Designing a nanobody against a DUF721 domain-containing protein

The target, a DUF721 domain-containing protein from Actinomycetota: MRKINGILREALAGEGLERVEDLLAIKKAWNESGRFPEGTPCGFKGKRLVIRVNSHAWAQEMSMRRQEILGFLEDATRVKIEDIVIKVKPKV

The starting nanobody: EVQLVESGGGLVQAGESLRLSCAASGSLFNVLSMGWYRQPPGKQREGVAAILDNGYLLYAESVKGRFAISKANAKNTVYLQMNSLRPEDTAVYYCKVLLLSGPYWGQGTQVTVSS

Predicted structure:
């Protein structure tokens, strides 16, 4: 069995099967686009997508692009996302 | 562009088994998962089981150990083996195929489990 990475584990812990599938669709579209290489979609808090970045500077940049990210995800996926939450996880 | 044909539903007694199948056809590009959802009477639709594109299997907690999801060699047909059925498993069961472009749903097949 291949281990579930931390992104899928967070979805399973909180959101059930449909949220895991939603996150897969988002991660696939995100990675294939190459438009947001500094961020990684990693789960949900309610109807908000959680995006992890490696530094506070990148968190600021991603926050300024919030509407660009939401528009991209609506166009590229059919997952309803009301907002994004950016988490910084430096040193890992 | 994707068509899903479900079969295998019906009326059974508690403790019995059923096997659902779902044949998918059409433009099957970038398939992310295939699986089953169900809608019990008067309740919201809930996830039952799925096979992800990396082969990982997911199950709702309420069906773990009783249900098994699998795919045929052609990978366009998904099955749900439902063992040790209980009255609470009564629902309309929907096949779902998730493409990158969005989800596709079957029309549903009724499963009724009597005591």
């Amino acid at each position: 069995m291949r281990k579930i990475n931390g992104i899928l584990r967070e979805a399973l812990a909180g959101e059930g099967l449909e949220r895991v599938e939603d996150l897969l669709a988002i991660k696939k579209a995100w990675n294939e686009s190459g438009r947001f290489p500094e961020g990684t979609p990693c789960g949900f808090k309610g109807k908000r997508l959680v995006i992890r970045v490696n530094s506070h500077a990148w968190a600021q940049e991603m926050s300024m692009r919030r509407q660009e990210i939401l528009g991209f995800l609506e166009d590229a996926t059919r997952v309803k996302i009301e907002d994004i939450v950016i988490k910084v996880k430096p040193k890992v | 562009e994707v068509q899903l044909v479900e079969s295998g539903g019906g009326l059974v007694q508690a403790g019995e088994s059923l096997r659902l199948s779902c044949a998918a056809s059409g433009s099957l590009f970038n398939v992310l998962s295939m699986g089953w959802y169900r809608q019990p009477p008067g309740k919201q639709r809930e996830g039952v089981a799925a096979i992800l594109d990396n082969g990982y299997l997911l199950y709702a907690e309420s069906v773990k150990g009783r249900f098994a999801i699998s795919k045929a060699n052609a990978k366009n047909t998904v099955y749900l083996q439902m063992n040790s059925l209980r009255p609470e498993d009564t629902a309309v069961y929907y096949c779902k195929v998730l493409l990158l472009s969005g989800p596709y749903w079957g029309q549903g097949t009724q499963v009724t489990v009597s005591s």

The site is a largely helical surface, where the target's L17, V20, L24, A25 and A29 lie among the charged E18, E21, K28 and E32, with A76, T77 and the loop residue R78 nearby. Every structure and every effect on binding here is a model's computed judgment, not a measurement. Residues are numbered sequentially along each chain, not by an antibody scheme. All substitutions are in the nanobody, and each trial is compared with the working design, the best so far.

1. What do S33G and K96N do together? S33 in CDR1 hydrogen-bonds to and rests against the target's E21, while K96 in CDR3 forms a salt bridge with it. Prediction: The variant is less likely to bind, by the model, and has no reliable placement. Removing both a hydroxyl and a positive charge probably leaves the carboxylate short of partners, though their shares cannot be separated.

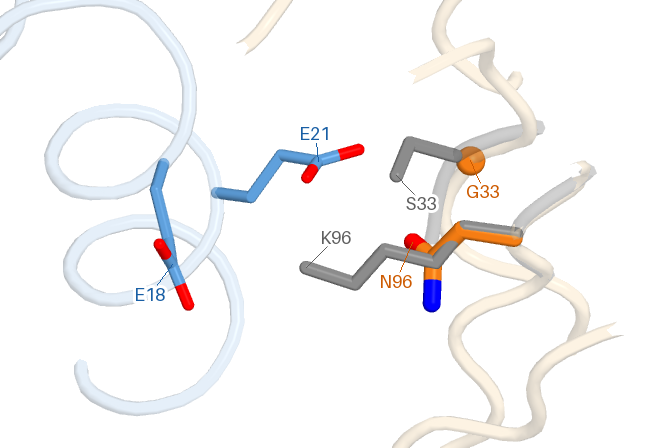
S33G and K96N laid onto the earlier pose near target E18 and E21, with old side chains gray, new ones orange and target residues blue. Each close-up shows one of several predicted models, with close polar atoms joined by dashes; some don't hold up in repeat predictions, and the text doesn't count them.

2. In CDR2, L52 lies against the target's L24. How does L52Y fare? Prediction: It is computed to be unfavorable, and the model cannot settle on a pose. A rigid aromatic ring may fit this spot poorly.

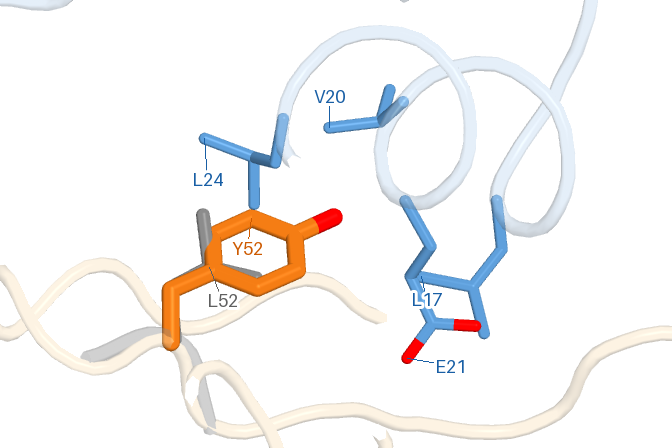
L52Y laid onto the earlier pose, with target L17, V20, E21 and L24.

3. Y56, also in CDR2, has no consistent target contact. What comes of Y56I? Prediction: The model sees essentially no difference. Isoleucine reaches the target's L8, but this hydrophobic contact seems to add little, and Y56 stays.

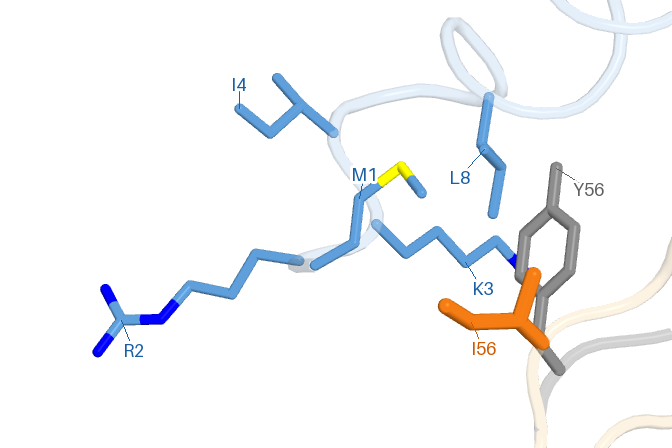
Y56I with target M1, R2, K3, I4 and L8.

4. What about F29T with S101G? F29 in CDR1 makes no lasting contact, and S101 in CDR3 grazes the target's R78. Prediction: The pair comes out ahead in the prediction, and both enter the working design. T29 remains uninvolved, while G101 brushes the target's A76, T77 and R78. Glycine may let the loop approach more closely, but either substitution could be responsible.

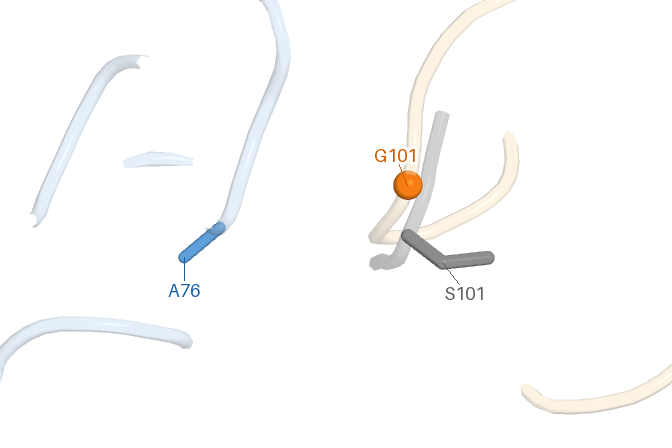
S101G with target A76.

5. N30 in CDR1 has no regular partner on the target. What does N30R do? Prediction: It is predicted to improve binding and is carried forward. R30 forms a salt bridge with the target's E32, and the nanobody's D53 gains another with the target's K28. Arginine's reach and charge probably explain the benefit, perhaps steadying the neighboring loop too.

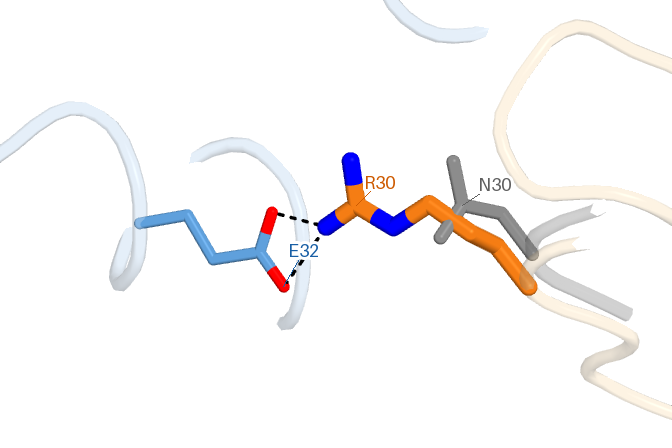
N30R with target E32.

6. How do Y56S and L58V compare with the working design? Y56 has no stable contact, whereas L58 in CDR2 covers the target's L12, L17 and V20. Prediction: The variant comes out level and is not kept. S56 skims the target's N5, V58 meets its M1 and L17, and framework Y37 gains a hydrogen bond to the backbone of its E18. A smaller hydrophobic residue appears adequate at 58.

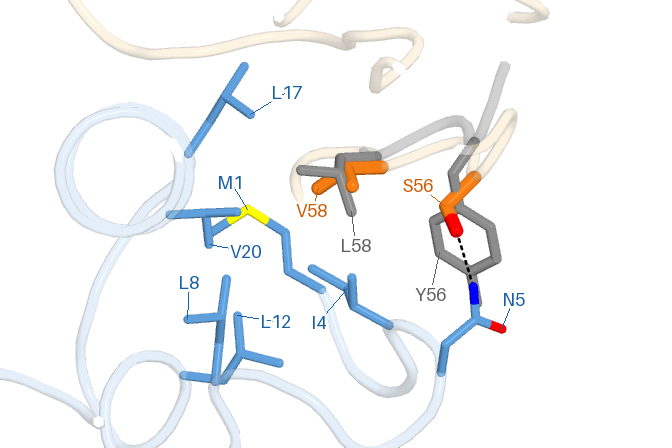
Y56S and L58V with target residues including N5, L12, L17 and V20.

7. The nanobody's D53 and K96 form salt bridges with the target's K28 and E21, respectively. What follows from D53Q with K96N? Prediction: The variant is far less likely to bind, by the model, which finds no dependable pose. Neutral amides cannot replace ion pairs, a plausible cause, although neither loss is tested alone.

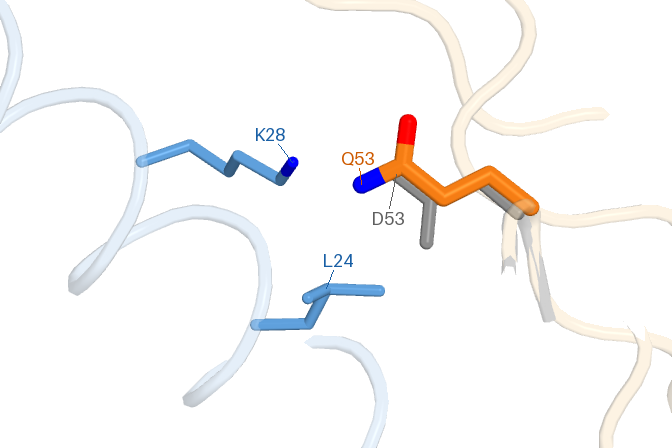
D53Q laid onto the earlier pose, with target L24 and K28.

8. What is the effect of L32V with Y59D? L32 in CDR1 rests on the target's A25 and K28, and Y59 in CDR2 has no steady partner. Prediction: Computed binding is about unchanged, so neither is adopted. V32 sits against the target's L24 and A25, and D59 forms a salt bridge with its R2. The nanobody's L52 also gains contact with L24, and Y37 bonds to the target's E18 backbone. More contacts evidently need not mean a better prediction.

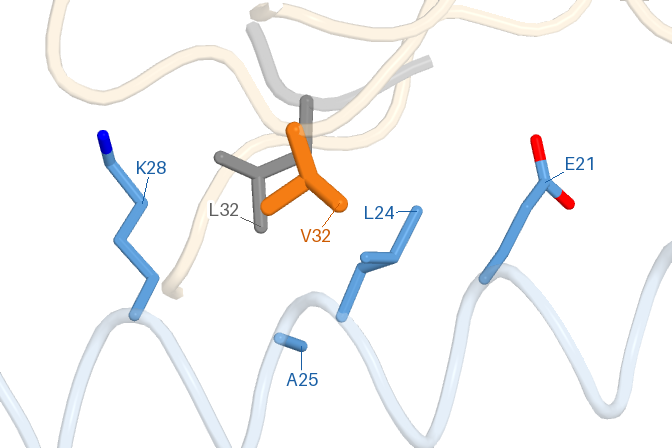
L32V with target E21, L24, A25 and K28.

9. And Y56S, L58V and Y59D in combination? Of the old residues, only L58 holds regular contacts, with the target's L12, L17 and V20. Prediction: Again the result is computed to be neutral, and the working design stands. V58 keeps the target's L17, S56 and D59 only graze its R2 and I4, and Y37 bonds to its E18 backbone. The D59 salt bridge does not recur, suggesting it is incidental.

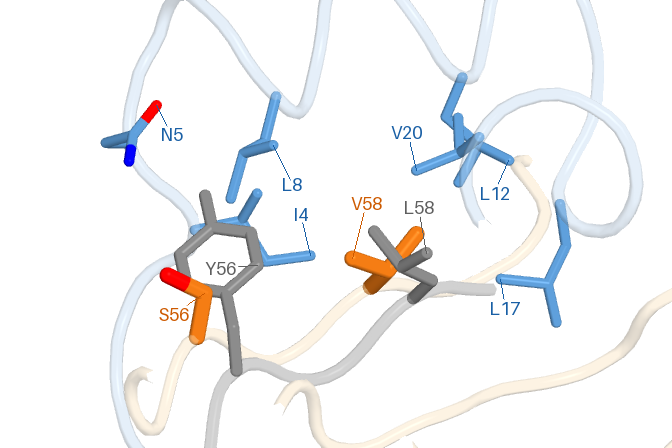
Y56S and L58V with target residues including I4, L12, L17 and V20.

10. In CDR3, L98 leans on the target's E21 and L100 on its A29. What happens with L98Y and L100N? Prediction: The pair falls far behind in the prediction, with no trustworthy pose. The ring may crowd E21, or the polar amide may be a poor cover for alanine.

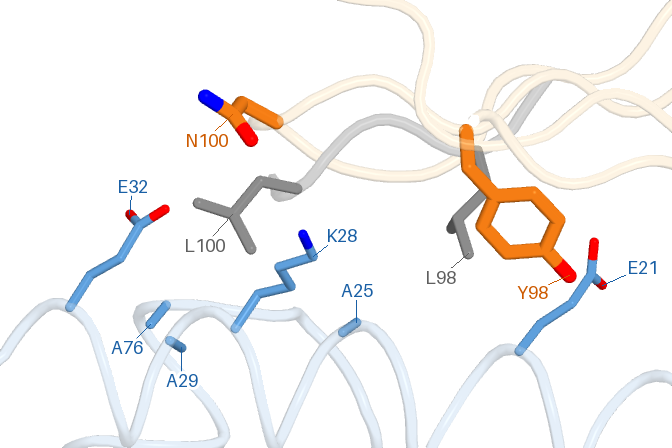
L98Y and L100N laid onto the earlier pose, with target residues including E21, A25 and A29.

11. How does the model treat L32D, S33Q and L57K? L32 contacts the target's A25 and K28, S33 hydrogen-bonds to its E21, and L57 in CDR2 has no persistent contact. Prediction: The set is computed to be strongly unfavorable, and its placement is uncertain. Burying a charge at 32 or lengthening the side chain at 33 could each be costly, but no single cause is isolated.

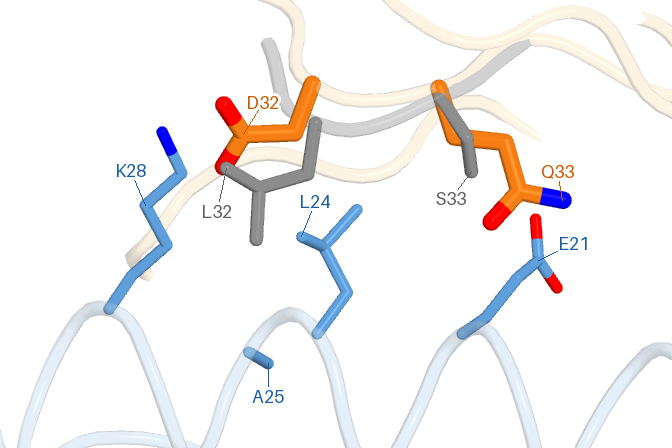
L32D and S33Q laid onto the earlier pose, with target E21, L24, A25 and K28.

12. G102 in CDR3 lightly touches the target's T77 and R78. What does G102S bring? Prediction: It is predicted to impair binding. S102 holds no steady contact, so the loop may depend on glycine's small size or backbone freedom.

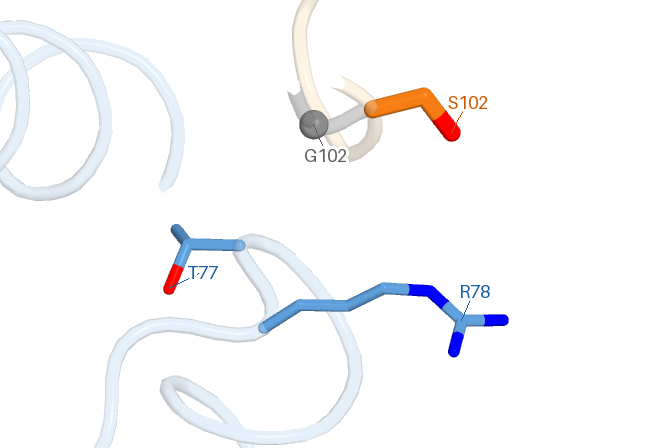
G102S with target T77 and R78.

13. What results from L32V, Y56S and L99R? L32 lies on the target's A25 and K28, while Y56 and CDR3's L99 lack consistent contacts. Prediction: This variant is more likely to bind, by the model, and all three join the working design. V32 and L52 now both meet the target's L24, V32 retains A25, and G101 makes a backbone-to-backbone hydrogen bond with the target's A76. S56 and R99 stay uninvolved. Since L32V and Y56S also appeared in neutral trials, the contacts do not reveal which substitution matters.

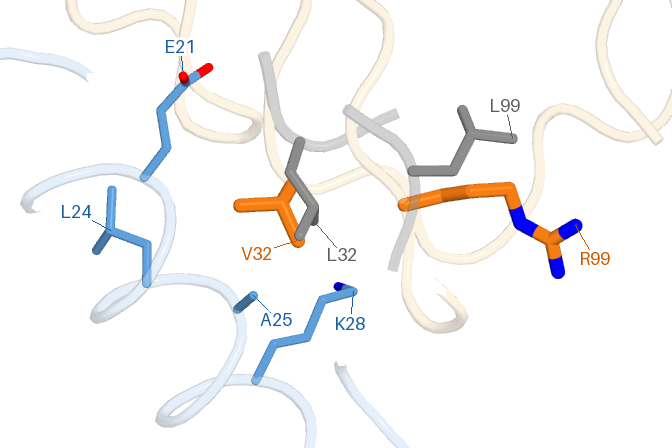
L32V and L99R with target E21, L24, A25 and K28.

14. R30 pairs with the target's E32, V32 contacts its L24 and A25, and G101 bonds to its A76 backbone. Where do R30N, V32L and G101S lead? Prediction: These reversions are predicted to impair binding severely. N30 only brushes the target's K28, L32 keeps just A25, and S101 grazes R78. Although K96 gains packing against the target's E21, L100 leaves its A25 and A29. Losing the salt bridge, backbone bond and hydrophobic cover together probably accounts for the drop.

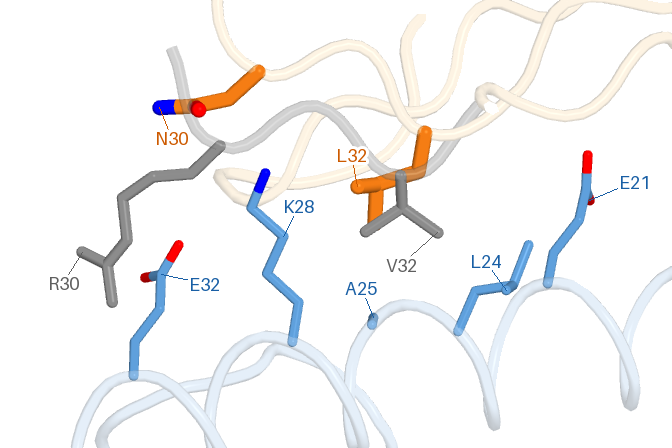
R30N and V32L with target E21, L24, A25, K28 and E32.

15. What do L52R and N54H do in CDR2? L52 touches the target's L24, and N54 has no regular partner. Prediction: The variant ties with the working design in the prediction and is set aside. R52 still contacts L24, H54 finds no partner, and S33 loses its packing against the target's E21. Arginine's flexible carbon chain may stand in for leucine where tyrosine's ring could not.

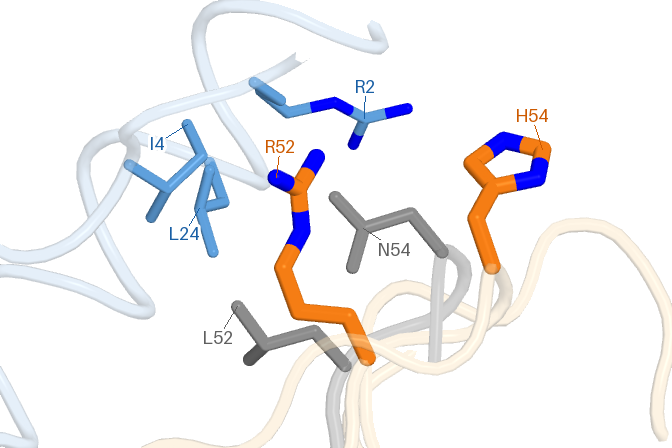
L52R and N54H with target R2, I4 and L24.

16. S33 hydrogen-bonds to and sits against the target's E21. What does S33L do? Prediction: It is computed to be highly unfavorable, and the pose shifts. L33 scarcely reaches the target's E21 and L24. Y37 loses its packing on the target's E18 and E21, and A50 leaves its L17, while S56 finds the target's N5 and L58 its N5 and R9. This spot seems to need a small hydrogen-bond donor, consistent with the earlier glycine and glutamine variants.

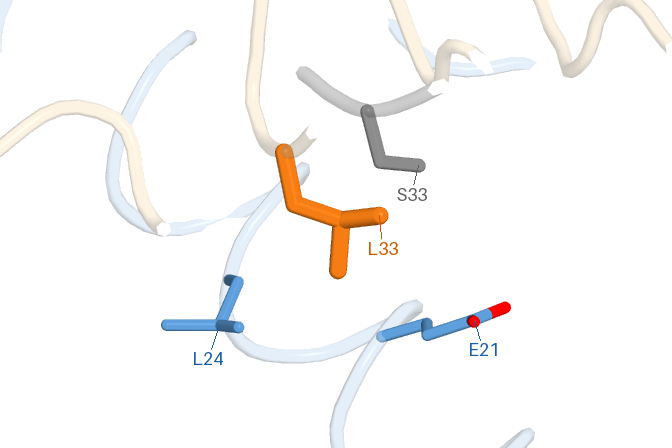
S33L with target E21 and L24.

17. L58 covers the target's L17 and V20, and G102 skims its T77 and R78. How do L58Q and G102F fare? Prediction: They come out far behind in the prediction. Q58 retains only L17, F102 has no stable contact, and L100 loses the target's K28. Replacing G102 was already unfavorable with serine, and a polar residue on the hydrophobic patch may add to the cost.

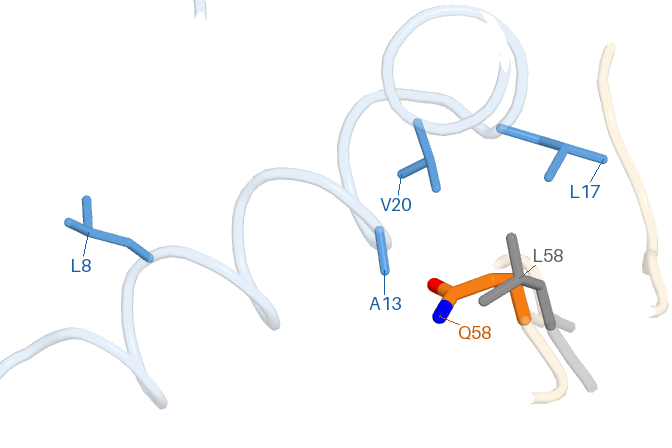
L58Q with target L8, A13, L17 and V20.

The best design overall comes from trial 13 and carries F29T, N30R, L32V, Y56S, L99R and S101G. The model finds it far more likely to bind than the start, with moderate confidence in the interface.

Its sequence: EVQLVESGGGLVQAGESLRLSCAASGSLTRVVSMGWYRQPPGKQREGVAAILDNGSLLYAESVKGRFAISKANAKNTVYLQMNSLRPEDTAVYYCKVLRLGGPYWGQGTQVTVSS

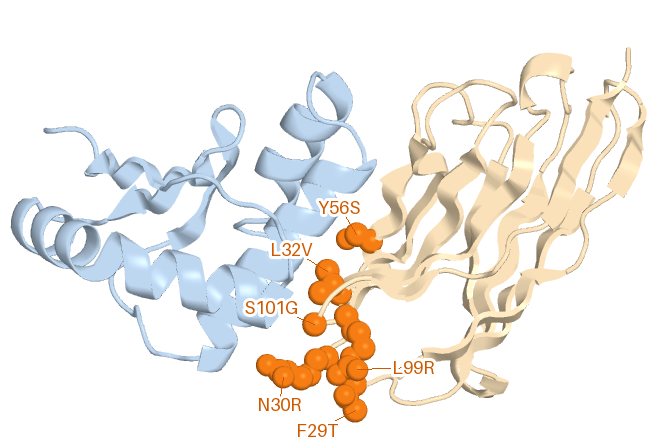
The final complex, with the target pale blue, the nanobody pale orange and side chains that differ from the start as orange spheres.

What does this target want from a binder? The predictions favor surrounding its E21 with hydrogen bonds from the nanobody's S33 and Y37, a positive charge from K96 and packing from L98. They also favor complementary charges farther along the helix: R30 facing the target's E32, and D53 facing its K28.

Nonpolar side chains supply the rest of the favored packing: Y37, A50 and L58 on the target's L17, V32 and L52 on its L24, and L100 across its A25, K28 and A29. Glycines at 101 and 102 appear to suit the approach to the target's A76, T77 and R78, while positions 56 and 59 seem tolerant.

The clearest things to avoid, by the model, are leucine at 33, tyrosine at 52 and a side chain at 102. On weaker evidence from combined substitutions, the predictions also disfavor neutralizing D53 or K96, adding a ring at 98, and putting polar residues at 32, 58 or 100.